Researcher: The target is a DUF5343 domain-containing protein from Bacillota, possibly just one domain of it: MAVTRNFDYPSFSTLSLETFLKSAAEARPNRVDLTYLTEFVGLPAKNADLLLSGLLTLGFINSDGGVTMEGRLAVSDQTRPSAFGSAFTRVYGEMLVVLLENDEFNLDQVHQFLDARTDLKLSGRQKVAAVFRYLLLNGDREDIKARFSQKKCFAT

The starting design is a 66-residue helical minibinder: MREILDALMGIGQRASARARRLRKALPRDSGVAGALEELEDALHDFRETVHVAQVDERLREEAEAQ

Backbone model:
């Protein structure tokens, strides 16, 4: 009965996200679409498609490409750790419940979770894990742990 | 290891920028412009691989500092 969201985990290029964030921090766009990512940011079309879908999944844009409040926070260096933490816990909530049962992040367990819970092949699992690690690196670790504790409490 | 990864990213970024600049100086229907577009895609893939390794190295360094 449990439907995993294995196909909803972002698998875009982390380089593409970083390139976008650097560009958007200066340009401060109100809308992000394929043309913005390919023409202004300079991403290859395939990478831009994947990133656009990922920005929607992360909650940084809405379905018509309008930048959300969380997206505004994500493009600013000062607020990015908070925005990444919020998106991280929302996207990886099911995985975090499993991974944090022992109150620690074990990155090897990310691959084990994906192998056990998804139909992703190795290359797909590697891409998902790369995005996971990028958001973790740039996210507020204490905020992530605090949000997880609240979510775990209510999910009991 | 970080120094090596940073150097590789720099090489890839410069090569990509040069290839793009040269491609834009050619007619769009040129076979050479098409080949340069393919080179830019390959350089992007190379840079992606290096970027993932840079992230992993940063996470490893954080764990060791604790």
């Amino acid at each position: 009965m449990a439907v995993t969201r294995n196909f909803d985990y972002p698998s875009f290029s982390t380089l593409s996200l970083e390139t976008f964030l650097k560009s958007a921090a200066e340009a401060r766009p109100n809308r992000v679409d394929l043309t913005y990512l390919t023409e202004f940011v300079g991403l290859p079309a395939k990478n831009a498609d994947l990133l656009l879908s990922g920005l929607l999944t992360l909650g940084f844009i809405n379905s018509d490409g309008g930048v959300t409040m969380e997206g505004r926070l994500a493009v600013s260096d000062q607020t990015r750790p908070s925005a990444f933490g919020s998106a991280f816990t929302r996207v990886y909530g099911e995985m975090l419940v499993v991974l944090l049962e022992n109150d620690e992040f074990n990155l090897d367990q990310v691959h084990q979770f994906l192998d056990a819970r998804t139909d992703l092949k190795l290359s797909g699992r590697q891409k998902v894990a790369a995005v996971f690690r990028y958001l973790l690196l740039n996210g507020d670790r204490e905020d992530i742990k605090a949000r997880f504790s609240q979510k775990k409490c209510f999910a009991t | 290891m970080r120094e090596i990864l940073d150097a590789l990213m720099g090489i890839g970024q410069r090569a990509s920028a040069r290839a793009r600049r040269l491609r834009k100086a050619l007619p769009r229907d040129s076979g050479v412009a098409g080949a340069l577009e393919e080179l830019e895609d390959a350089l992007h893939d190379f840079r992606e691989t290096v970027h993932v390794a840079q992230v992993d190295e940063r996470l490893r360094e954080e764990a060791e500092a604790q």

Where does it sit?

Modeller: All structures and outcomes here are computed predictions, not experimental measurements. The binder's second helix lies across a mostly helical site. Binder H44, E48 and H51 meet a largely polar patch around target S13, T14, L15, E18 and N47. Further along, binder V55, D56 and L59 face target R133, Y134 and L137.

Researcher: Each trial is compared with the incumbent, the best design so far. In which direction do the binder substitutions V55I and R58Y push binding?

Modeller: Nowhere much; predicted binding stays put, and the starting design remains the incumbent. The larger I55 keeps valine's contacts with target R133, Y134 and L137 and also reaches T14. Y58 rests against target L137, as arginine does. The added contact brings the pair no evident advantage.

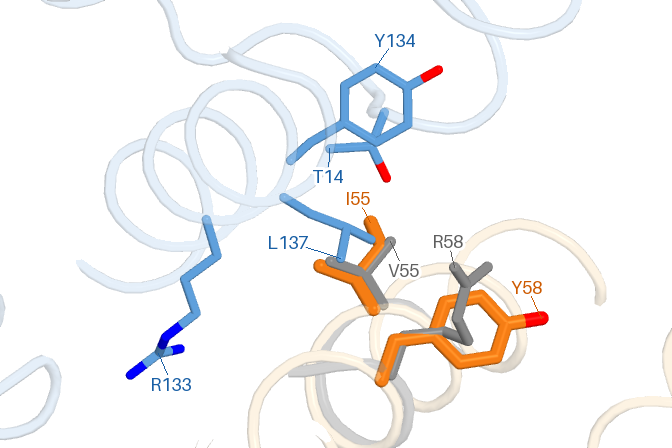
V55I and R58Y beside target T14, R133, Y134 and L137, with old side chains gray, new ones orange and target residues blue. These views use one predicted model apiece and draw its polar contacts as dashes; the text goes by what most predictions agree on, which may be fewer bonds.

Researcher: Is E48Q tolerated without loss of affinity?

Modeller: Yes, and predicted affinity even improves greatly, making this the incumbent. Glutamate touches and hydrogen-bonds to target S13. Glutamine keeps that and adds hydrogen bonds to target T14 and the backbone of T14 and L15, while binder H44 also engages S13. An amide can donate hydrogen bonds as well as accept them, which probably suits this patch better than a carboxylate.

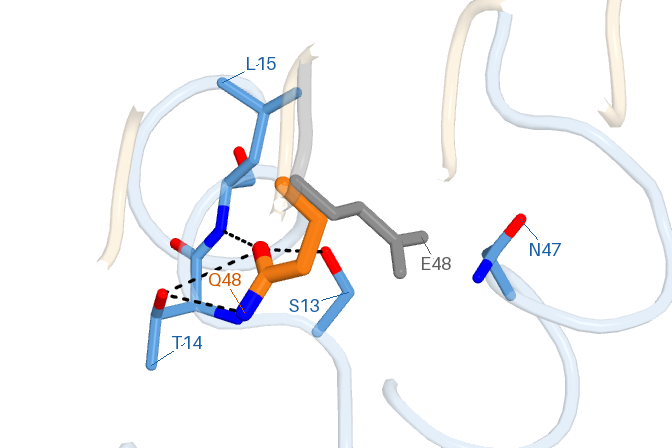
E48Q with target S13, T14, L15 and N47.

Researcher: E38A with H51L: keep or toss, binding-wise?

Modeller: Toss; modelled binding worsens sharply. Binder position 38 has no lasting target contact either way. H51 hydrogen-bonds to target T14 and E18 and nestles against L15 and Y134, whereas leucine only touches T14 and L15. Losing those polar bonds is the likely cause, though the substitutions are not separated.

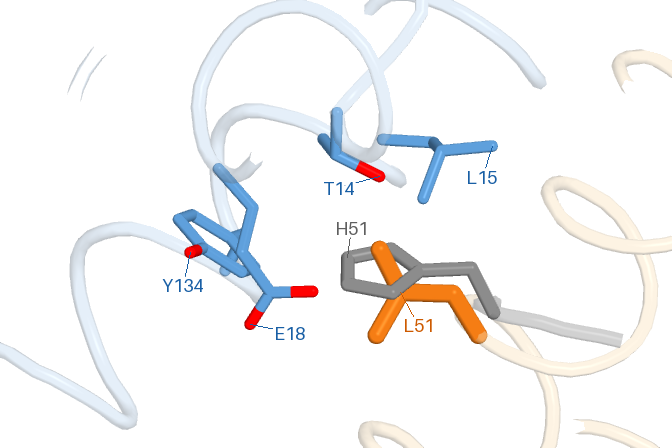
H51L with target T14, L15, E18 and Y134.

Researcher: Will the target be bound less tightly after V32A?

Modeller: No, about equally tightly in the prediction, so the incumbent stands. Neither valine nor alanine here makes regular contact with the target.

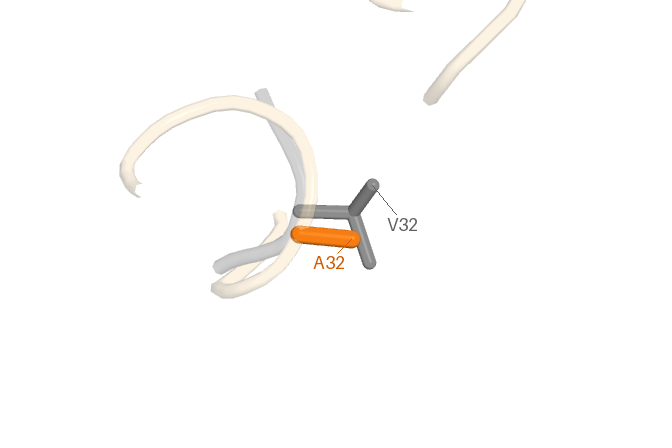
V32A, with no target residue near enough to draw.

Researcher: In which direction do H44Y and H51Y push binding?

Modeller: Steeply downward, by prediction. In the incumbent, H44 hydrogen-bonds to target S13, S16 and N47, and H51 to target T14 and E18. The variant cannot be placed reliably, so its contacts are unknown. Tyrosine may be too bulky at one or both positions.

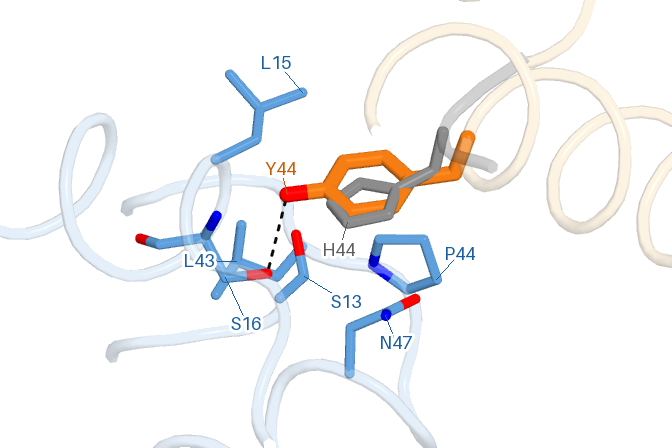
H44Y with target S13, L15, S16, L43, P44 and N47.

Researcher: Are D41Y and H44S tolerated without loss of affinity?

Modeller: No, computed affinity is lost. Y41 leans on target P44, which aspartate only grazes. S44 keeps a hydrogen bond to target N47 but gives up histidine's bonds to S13 and S16 and its packing against L15 and P44. Serine seems too short to span this patch, although Y41 could share the blame.

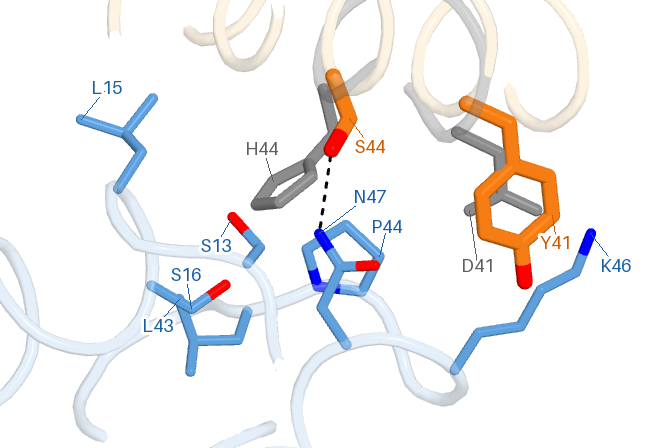
H44S and D41Y with target S13, L15, S16, P44, K46 and N47.

Researcher: R20I with H51Q: keep or toss?

Modeller: Toss; predicted binding worsens. I20 loses arginine's hydrogen bond to the backbone of target E39. Q51 still hydrogen-bonds to target T14 and E18, but lacks the ring's snug fit against E18 and Y134. Either loss could matter.

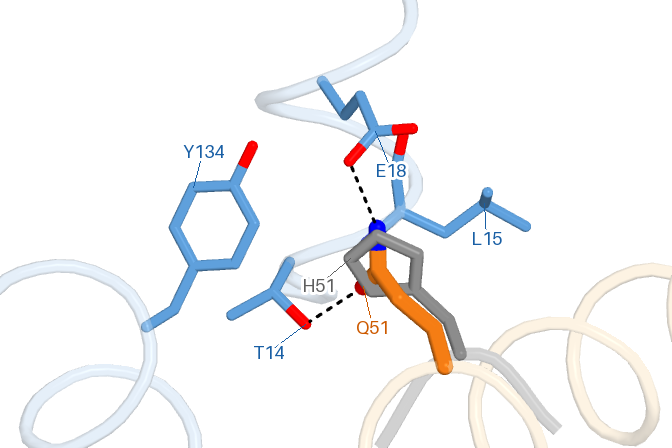
H51Q with target T14, L15, E18 and Y134.

Researcher: Will the target be bound less tightly after R47Y and L59A?

Modeller: No, it is expected to be held about as tightly, and the incumbent stays. Y47 only brushes target L15, where arginine makes fuller contact. A59 still meets target L137 but no longer R133, and binder V55 and D56 lose some packing. Gains elsewhere, including a salt bridge from binder R20 to target E39, may compensate.

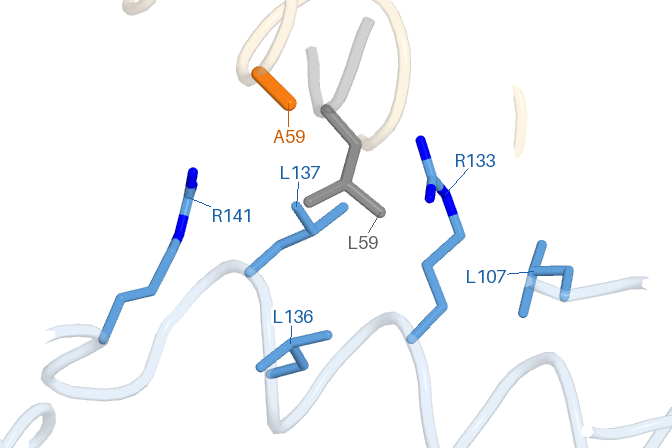
L59A with target L107, R133, L136, L137 and R141.

Researcher: Which way do E40Y and L59M push binding?

Modeller: Neither way; modelled binding holds level, and neither is adopted. Unlike glutamate, Y40 engages the target, hydrogen-bonding to the backbone of G42 and lying against P44. The flexible M59 retains leucine's contacts with target R133 and L137 and adds L136. Binder H44 loses its packing against target S13. A wider footprint need not make a better design.

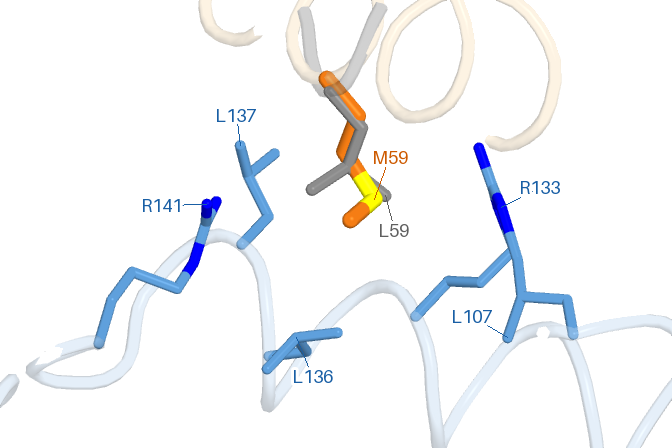
L59M with target L107, R133, L136, L137 and R141.

Researcher: Are A25R and R58A tolerated without loss of affinity?

Modeller: Yes, and predicted affinity even improves, so both enter the incumbent. Binder position 25 has no settled contact with the target before or after, and A58 touches target L137 as arginine does. The contacts do not explain the gain, and neither substitution can be credited alone.

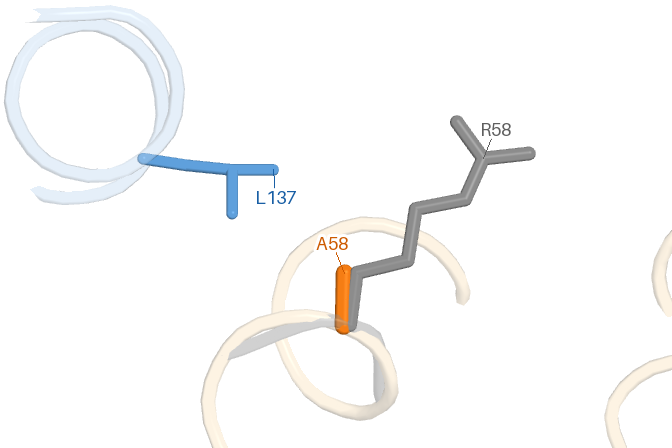
R58A with target L137.

Researcher: H44F with H51L: keep or toss, binding-wise?

Modeller: Toss; computed binding worsens. F44 packs broadly, adding target S16 and L43, and L51 here touches target T14, L15, E18 and Y134, just as histidine does. But neither side chain can hydrogen-bond, which suggests that filling the space is not enough. Binder M9 and R20 also lose target contacts.

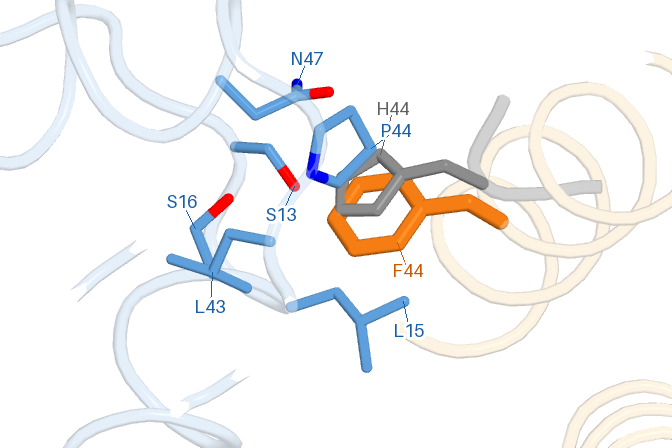
H44F with target S13, L15, S16, L43, P44 and N47.

Researcher: Will the target be bound less tightly after V55D?

Modeller: Yes, far less tightly in the prediction. Valine sits against target R133, Y134 and L137; aspartate keeps only L137 and forms no salt bridge with R133. Binder M9 also loses touch with target L15. A charge is probably costly to bury on this greasy surface, consistent with nonpolar isoleucine being tolerated in the earlier paired trial.

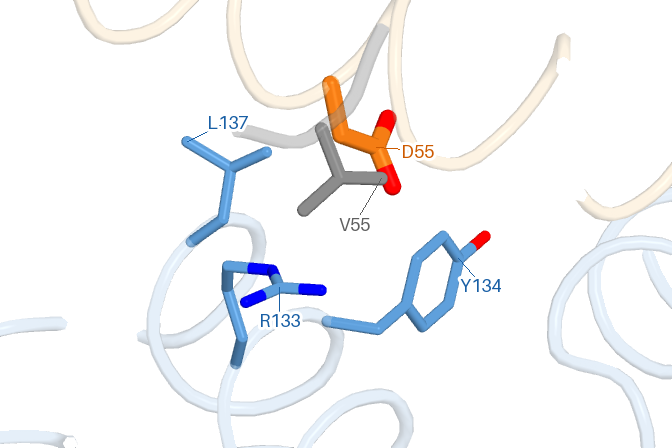
V55D with target R133, Y134 and L137.

Researcher: In which direction do D41N and A58S push binding?

Modeller: Nowhere; predicted binding stays about the same, and the incumbent is unchanged. N41 skims target P44 as aspartate does, and S58 keeps alanine's contact with target L137.

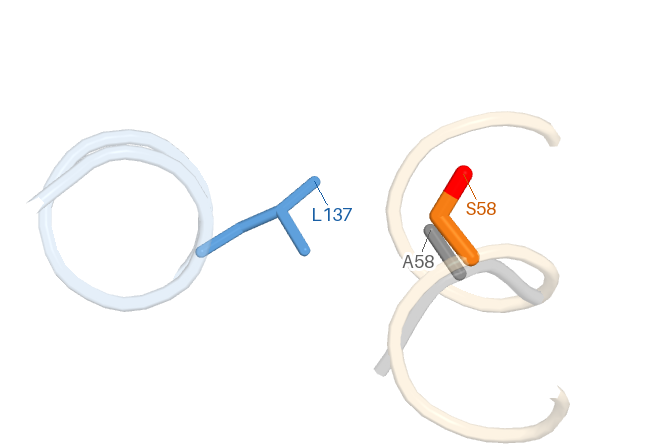
A58S with target L137.

Researcher: Are G34A and A42V tolerated without loss of affinity?

Modeller: Yes, modelled affinity actually rises, and both are carried forward. Neither binder position engages the target before or after, and binder R20 loses a contact with target G42, so the interface offers no explanation. Alanine favors helices more than glycine does and might steady the second helix, but valine's share is unknown.

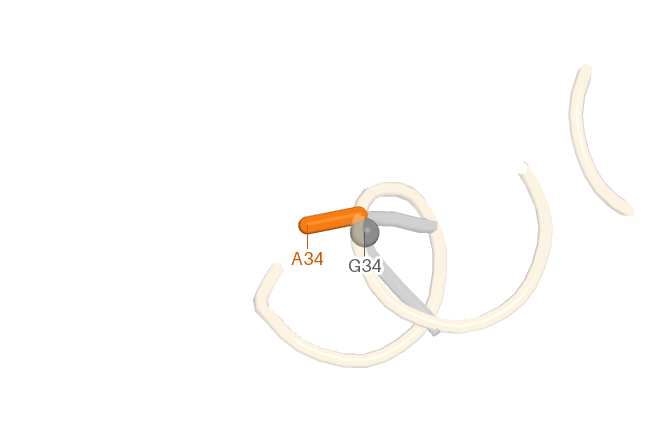
G34A, with no target residue close enough to show.

Researcher: K24P with L59V: keep or toss?

Modeller: Toss; predicted binding worsens greatly. In the incumbent, K24 forms a salt bridge with target E39, and L59 lies against target R133 and L137. The variant has no trustworthy placement. Proline removes the charge and may disrupt the first helix. It is the likelier culprit, since position 59 accepts alanine and methionine in other pairs, but valine is not cleared.

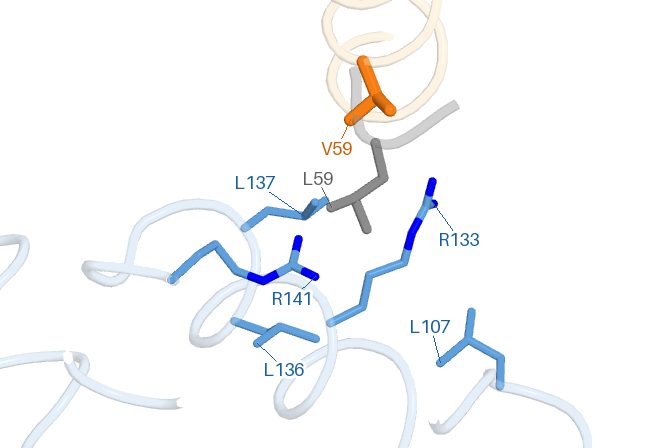
L59V with target L107, R133, L136, L137 and R141.

Researcher: Will the target be bound less tightly after H51Q and A58E?

Modeller: Yes, much less tightly, as modelled. Q51 again keeps hydrogen bonds to target T14 and E18 while losing packing against E18 and Y134. E58 still touches target L137, placing an acid beside a nonpolar side chain. Binder V52 gains contact with target A130, but binder K24 loses its bridge to target E39. Both H51Q trials point toward a role for the ring, though neither isolates it.

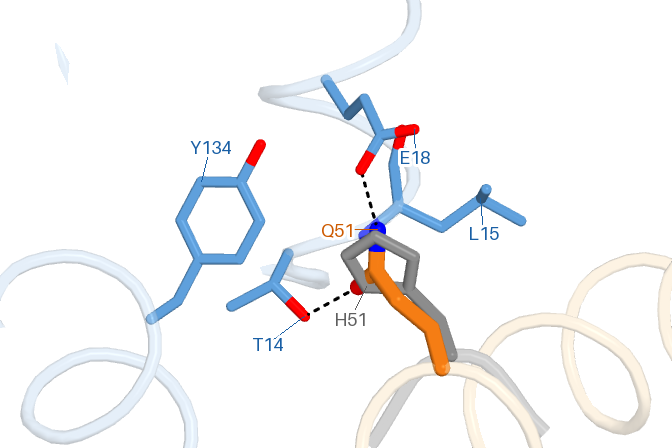
H51Q beside target T14, L15, E18 and Y134.

Researcher: In which direction does D56Q push binding?

Modeller: Far downward, by prediction. Glutamine still lies against target R133 but cannot replace aspartate's salt bridge to it. The bridge from binder K24 to target E39 disappears too. As the substitution comes alone, the negative charge facing R133 looks important.

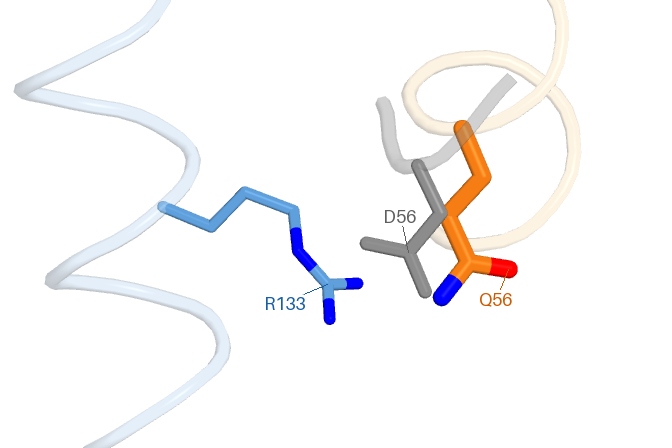
D56Q with target R133.

Researcher: Which design is best overall?

Modeller: The one carrying A25R, G34A, A42V, E48Q and R58A, which is predicted to bind far better than the start, with a confidently modelled interface: MREILDALMGIGQRASARARRLRKRLPRDSGVAAALEELEDVLHDFRQTVHVAQVDEALREEAEAQ

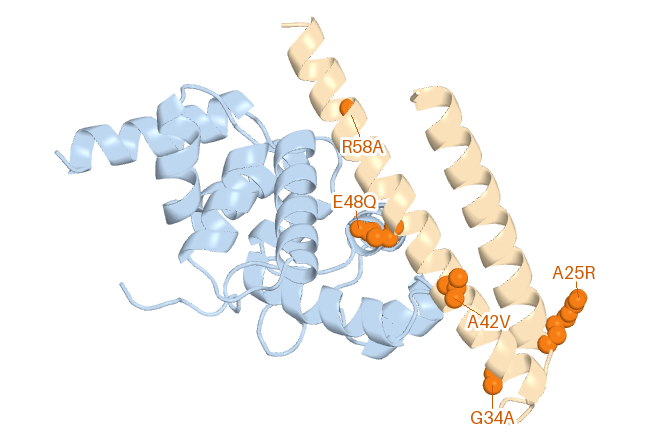
The whole final complex, with the target pale blue, the binder pale orange and side chains that differ from the start as orange spheres.

Researcher: What does this target want from a binder?

Modeller: The predictions favor a helix that brings well-fitted hydrogen-bonding groups to the target's S13 to E18 stretch. Glutamine at binder position 48 has the clearest support. Histidines at 44 and 51 combine polar bonds with ring packing, and every trial replacing either fares worse, though always with a second substitution present.

Further along, they favor a nonpolar side chain at binder position 55, against target Y134 and L137, and aspartate at 56, paired with target R133. Binder K24 and E62 add salt bridges to target E39 and R141, though their separate worth is unknown. Binder positions 58 and 59 allow some variety, and substitutions away from the interface can help.

They argue against aspartate at 55, a neutral amide at 56, trading the histidines for purely nonpolar or bulkier side chains, and probably proline in the first helix.